# Design review: a minibinder for a Pseudomonas tail fiber assembly protein

The target is a tail fiber assembly protein from Pseudomonas.

Target sequence: MRTIYAQLTADNKILNWFLSPQDPEYWPGIVEMQEDDQRFLNWLNPPVDAIAVQSAILAGLTQTATAQKLALADRISTLNDSVRLQLVTPEETLELPLRIAQLESWQAYAVYLGRVTGQDGWPSEVEWPEQPATGLELPAHGMGESSA

Starting binder sequence: SLNPFARIFANPWNQLRKLERAAKRVKEKGGPSEKEERKIEKLLENAKEDLEELKDFIERLARETGAEEERDLFMQIVQEMEDFLERIMERFRQ

Backbone model:
Amino acid sequence: MRTIYAQLTADNKILNWFLSPQDPEYWPGIVEMQEDDQRFLNWLNPPVDAIAVQSAILAGLTQTATAQKLALADRISTLNDSVRLQLVTPEETLELPLRIAQLESWQAYAVYLGRVTGQDGWPSEVEWPEQPATGLELPAHGMGESSA
Amino acid sequence: SLNPFARIFANPWNQLRKLERAAKRVKEKGGPSEKEERKIEKLLENAKEDLEELKDFIERLARETGAEEERDLFMQIVQEMEDFLERIMERFRQ
Repeated sequence: MRTIYAQLTADNKILNWFLSPQDPEYWPGIVEMQEDDQRFLNWLNPPVDAIAVQSAILAGLTQTATAQKLALADRISTLNDSVRLQLVTPEETLELPLRIAQLESWQAYAVYLGRVTGQDGWPSEVEWPEQPATGLELPAHGMGESSA
Repeated sequence: SLNPFARIFANPWNQLRKLERAAKRVKEKGGPSEKEERKIEKLLENAKEDLEELKDFIERLARETGAEEERDLFMQIVQEMEDFLERIMERFRQ
């Protein structure tokens, strides 16, 4: 069992640590602890922050739902214009009710996503609403592409 | 299986970078007072002792976690830290 010298934050978490004694004037808040202290074990393997993880998932799903709703609404508007201007094709005539049904599904999905943080199980046991199976194929860019 | 080692190595790297900044800041003030010089020398000596202890800690942890095959890599990383510390000490003494 080895002693470590850990500099603690005000929240009693390790900021950094040493294996040899340190001058507390230069490293304020140094305490001695053993290497099996739960604070050191938590530093080595930090617990996953459930709120942060689930919030990131929710943000991604919400972004997808918003993109689908906007794209579907725009396509429906164009299809309605084609009917009004007598430019509609037979394929577009069949497409219009499909897009309306898809938009309604994505709207319902977005409503349920907005309720996720209010669930009794949030954030530990989340019941995710079922994402619609169909929609528009949107331009695919990697998450690392920052086109805005 | 190497995740705890990455965090373990990041810890002393961050400390060494902090020491480098402190040593540069003292030197920028037109040369250290005798008191400031002694403080920096003590911090550098403490860091040197800490890196020696880190070698033993890493070897034991590698055995306990089954990472013995990576031992030479781990020791090379510590050697790089020791080389960096030596450069800090050389610059401070100029």

Nothing here is measured: all structures and outcomes are computed predictions.

## 1. R7L+F57W

The R7L+F57W change seems to hurt predicted binding badly. In the starting design, binder R7 hydrogen-bonds to the backbone of target W43, while binder F57 rests against target L19 and F40. Leucine cannot make that bond and tryptophan may be too bulky, but the variant has no reliable placement to test either explanation.

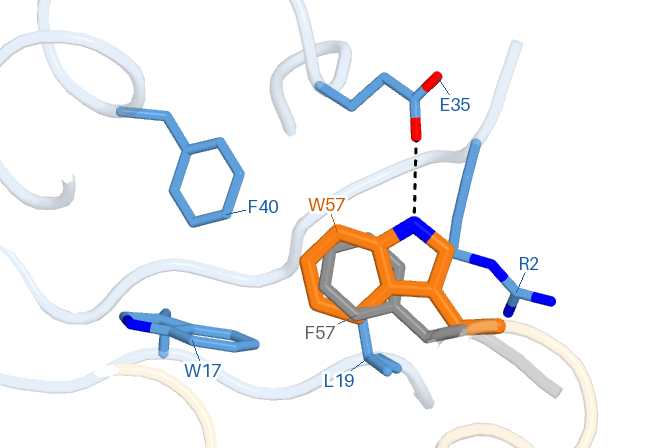
Binder F57W near target L19 and F40, with the old side chain gray, the new one orange and target residues blue. Only one of the repeated predictions is pictured each time, with dashes for its possible hydrogen bonds; the discussion ignores those that don't recur across predictions.

## 2. N46Q+D50F

For N46Q+D50F, the prediction is a large regression from the starting design. Binder N46 only grazes the target, whereas D50 hydrogen-bonds to the backbone of target L19 and S20 and to the S20 side chain. Phenylalanine cannot supply those bonds, which may explain why no clear binding mode emerges.

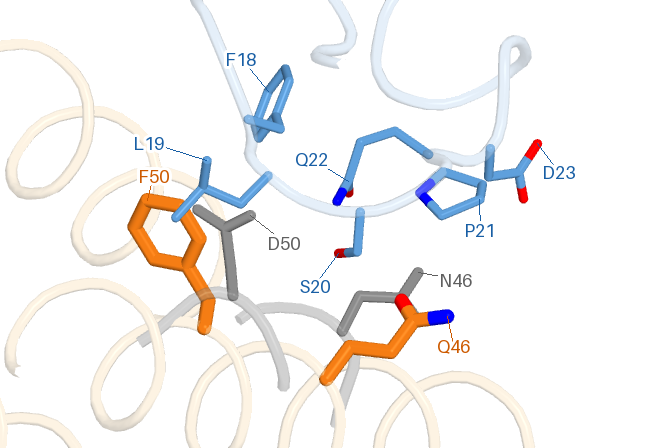
Binder N46Q+D50F beside the target stretch from F18 to D23.

## 3. I8K+K42R

If the binder is given I8K+K42R, it is expected to bind far worse. Binder I8 lies against target W17 and L44, while binder K42 has no stable partner. The variant's placement is uncertain, but a charge on that hydrophobic patch is the likelier problem.

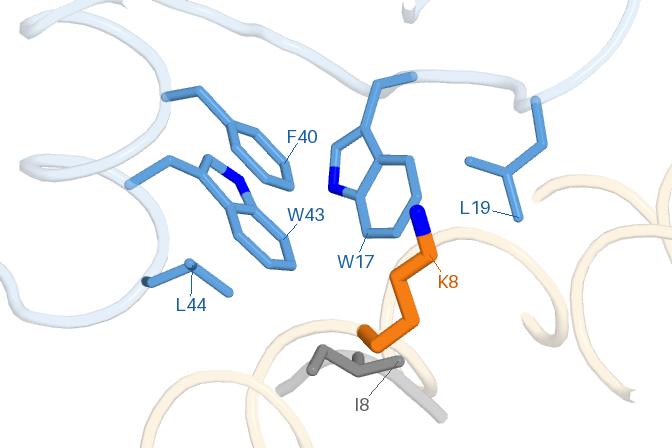
Binder I8K, overlaid on the earlier pose, near target W17, W43 and L44.

## 4. K39R+E53Y

The K39R+E53Y change appears to weaken modelled binding sharply. Binder K39 and E53 form salt bridges with target E25 and R2, respectively. Arginine preserves the charge, while tyrosine removes one and adds bulk. That makes E53Y the stronger suspect, though no dependable complex confirms it.

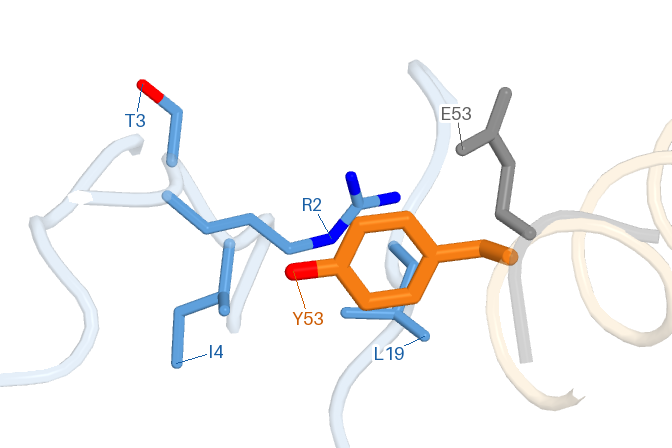
Binder E53Y, overlaid on the earlier pose, near target R2 and L19.

## 5. D50S+F57I

D50S+F57I registers as a large predicted step back from the starting design, which remains the current lead. The variant finds no convincing position. Serine may be too short to reach the target's L19–S20 backbone, and isoleucine may cover target L19 and F40 less well than a ring.

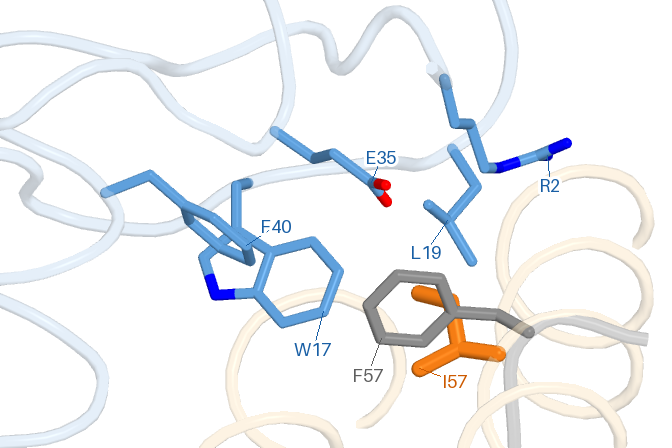
Binder F57I, overlaid on the earlier pose, near target L19 and F40.

## 6. D50E+R60D

Given D50E+R60D, the binder is predicted to bind better, and this variant becomes the current lead. Binder E50 keeps the aspartate's hydrogen bonds, and its longer side chain now lies against target L19 as well as F18. Reversing the charge at binder position 60 exchanges a salt bridge with target E35 for one with target R2, which loses its bridge to binder E53.

Binder N46 also gains a hydrogen bond to target Q22, and binder F57 reaches target W17. Either substitution could account for the gain, and both carry forward.

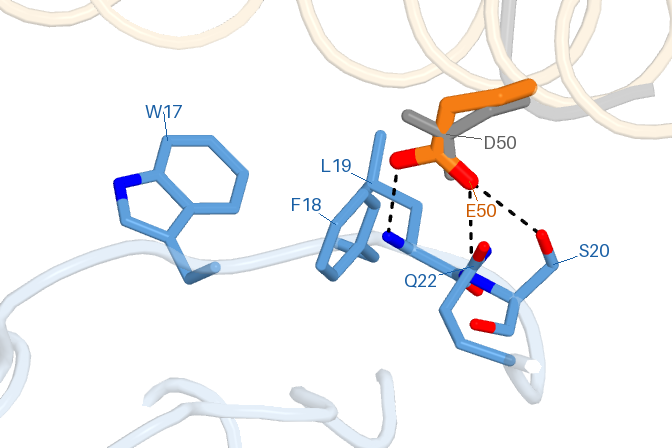
Binder D50E beside target F18, L19 and S20.

## 7. L43A+E50I

The L43A+E50I change looks very damaging to predicted binding. Alanine shortens the binder side chain that meets target Y26, and isoleucine cannot reproduce the glutamate's hydrogen bonds to target L19 and S20. Either loss could explain why the variant cannot be placed reliably.

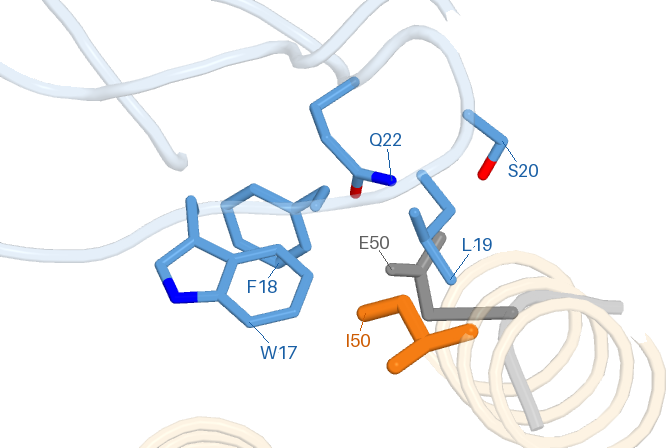
Binder E50I, overlaid on the earlier pose, near target F18, L19 and S20.

## 8. N11Y+K39E

For N11Y+K39E, the computed result is a steep fall from the current lead. Binder N11 hydrogen-bonds to the backbone of target W17, where tyrosine may not fit. Binder K39 pairs with target E25, which glutamate would probably repel. With no trustworthy pose, both explanations remain inferences.

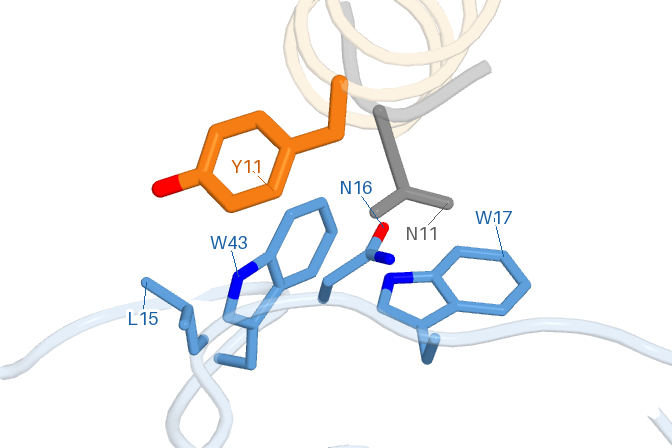
Binder N11Y, overlaid on the earlier pose, near target W17 and W43.

## 9. L2I+E50K

If the binder receives L2I+E50K, it is expected to bind much more weakly. Binder L2 sits in a loop without lasting target contact. The loss of a defined complex more plausibly comes from E50K, which puts a positive hydrogen-bond donor where target L19 and S20 appear to need an acceptor.

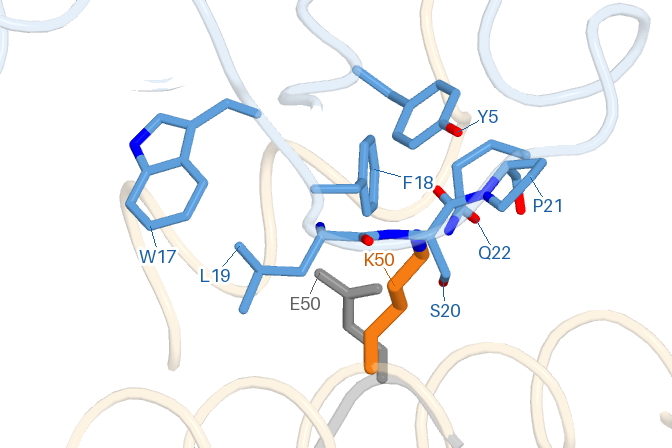
Binder E50K, overlaid on the earlier pose, near target F18, L19 and S20.

## 10. E50V+D60W

The E50V+D60W change seems to cost a great deal of predicted affinity. It removes both the binder carboxylate that holds the target's L19–S20 loop and the one that pairs with target R2. Neither replacement offers similar chemistry, and the bound arrangement is unresolved.

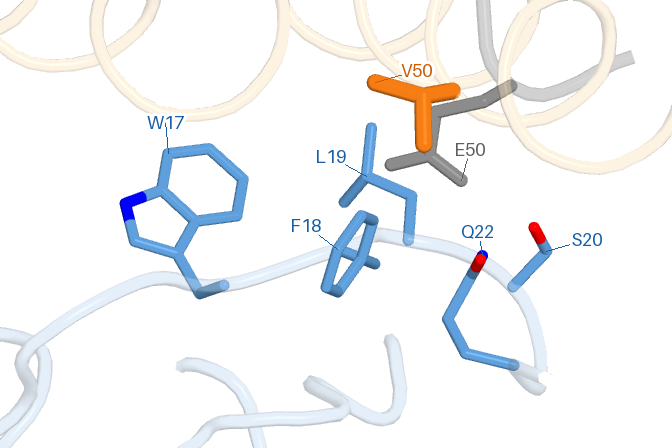
Binder E50V, overlaid on the earlier pose, near target F18, L19 and S20.

## 11. F57V+D60W

F57V+D60W comes out as a large predicted regression from the current lead. Binder F57 spans target R2, W17, L19 and F40, a surface valine is probably too small to cover. D60W again removes the charge facing target R2. No credible complex forms, and the two effects cannot be separated.

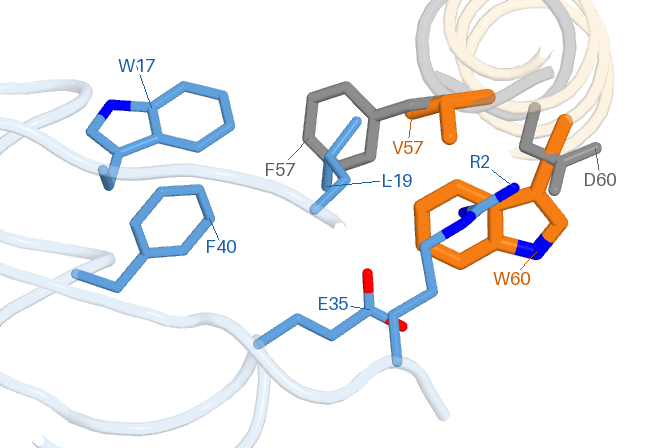
Binder F57V+D60W, overlaid on the earlier pose, near target R2, W17, L19 and F40.

## 12. R7A+D60M

With R7A+D60M, the binder is predicted to bind far less well. Binder R7 lies along target W43 and P46 and bonds to the W43 backbone, contacts that alanine is unlikely to replace. Methionine cannot form a salt bridge with target R2. Either loss may leave the binder without a settled position.

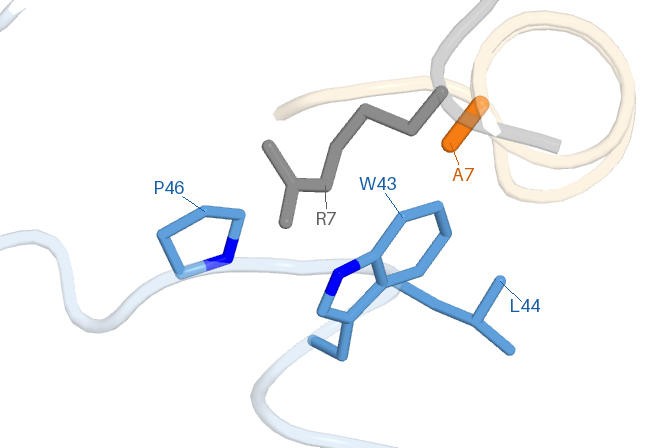
Binder R7A beside target W43, L44 and P46.

## 13. I8Y+E50Y

The I8Y+E50Y change appears to harm modelled binding severely. Tyrosine at binder position 8 may crowd target W17 and L44, while at position 50 it is a poor match for the carboxylate bonded to target L19 and S20. The pose is too uncertain to show which matters more.

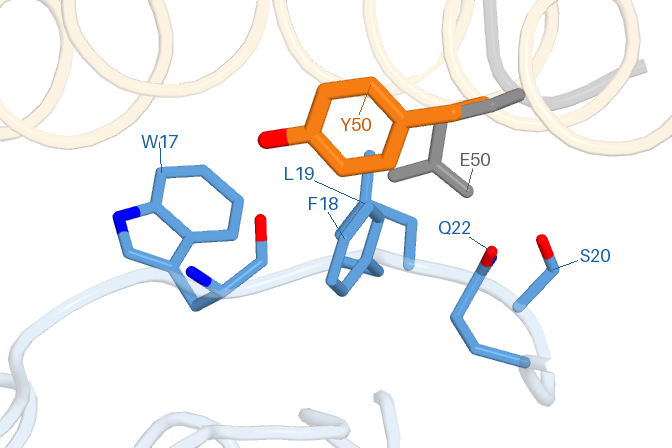
Binder E50Y, overlaid on the earlier pose, near target F18, L19 and S20.

## 14. A22D+L43I

For A22D+L43I, the prediction is an improvement on the current lead, and both substitutions are kept. Binder A22 and L43 both touch target Y26. Their replacements preserve that contact, and D22 adds a hydrogen bond to the tyrosine, although a backbone hydrogen bond between binder K18 and target Y26 disappears. The new bond plausibly helps, but isoleucine's shape may contribute too.

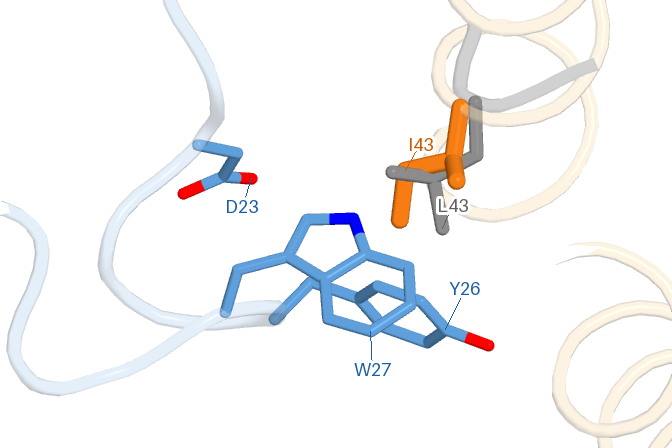
Binder L43I near target D23, Y26 and W27.

## 15. L19I+N46P

If the binder is given L19I+N46P, it is expected to bind better, making this the current lead. Binder I19 meets target Y26 and W27, where leucine reaches only Y26. Binder P46 gives up the hydrogen bond to target Q22 and merely brushes that loop.

Nearby, binder K42 gains salt bridges with target D23 and E25, while binder K39 trades its E25 bridge for simple contact. Proline usually strains a helix, so the gain may come from the wider aromatic contact or a local shift that favors K42.

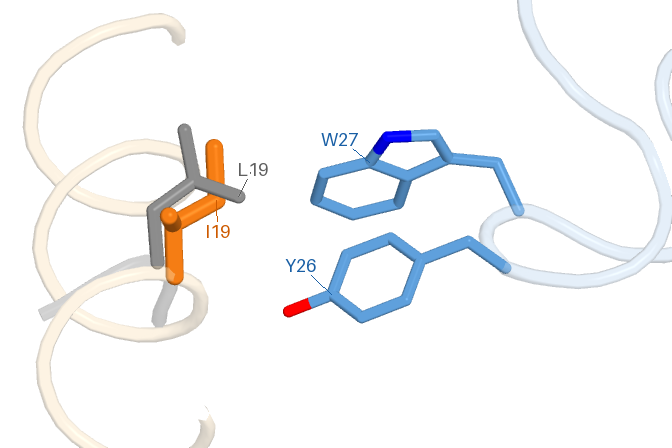
Binder L19I beside target Y26 and W27.

## 16. N11L+Q76R

The N11L+Q76R change seems to hurt predicted binding greatly, so the current lead stands. Binder L11 touches target N16, W17 and W43 but lacks asparagine's hydrogen bond to the W17 backbone. Binder K42 also loses its bridge to target E25. Since binder position 76 makes no persistent contact before or after, the likeliest reading is that hydrophobic contact cannot replace the bond at position 11.

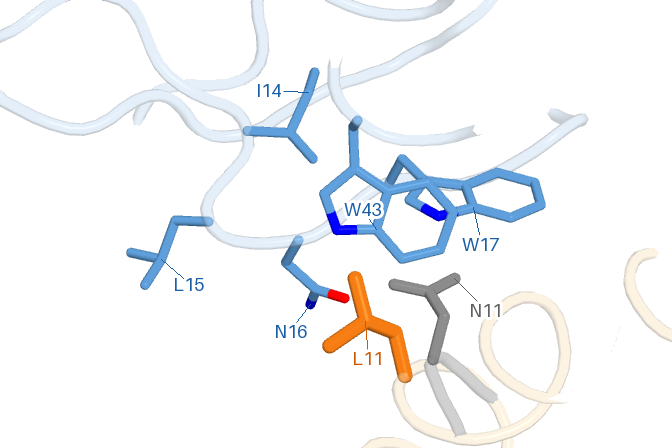
Binder N11L beside target N16, W17 and W43.

## The resulting design and what the target wants

The best design comes from trial 15. It carries L19I+A22D+L43I+N46P+D50E+R60D and has a confidently modelled interface, with far better predicted binding than the start.

Final binder sequence: SLNPFARIFANPWNQLRKIERDAKRVKEKGGPSEKEERKIEKILEPAKEELEELKDFIEDLARETGAEEERDLFMQIVQEMEDFLERIMERFRQ

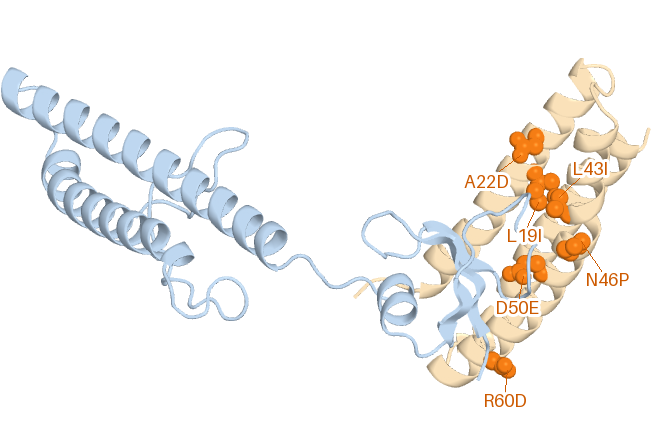
The final complex, with the target pale blue, the binder pale orange and side chains that differ from the start as orange spheres.

The predictions favor a binder that hydrogen-bonds to the target's backbone. On the binder's first helix, R7 bonds to target W43, and the amides N11 and Q15 bond to target W17. On the second, position 50 needs a carboxylate for target L19 and S20, with glutamate in the best design.

Around these bonds, the favored side chains are hydrophobic: binder I8 against target W17 and L44, binder L54 and F57 against target L19, and binder I19 and I43 at the target's Y26–W27 loop. Polar partners complete the interface, with binder D22 bonding to target Y26, binder K42 facing target D23 and E25, and binder D60 facing target R2.

The predictions disfavor losing the acid at binder position 50, the amide at 11 or the arginine at 7. They also argue against lysine or tyrosine at 8, resizing F57, and hydrophobic residues at 60. Because every trial pairs two substitutions, these preferences are inferences, and the best supported is to keep position 50 acidic.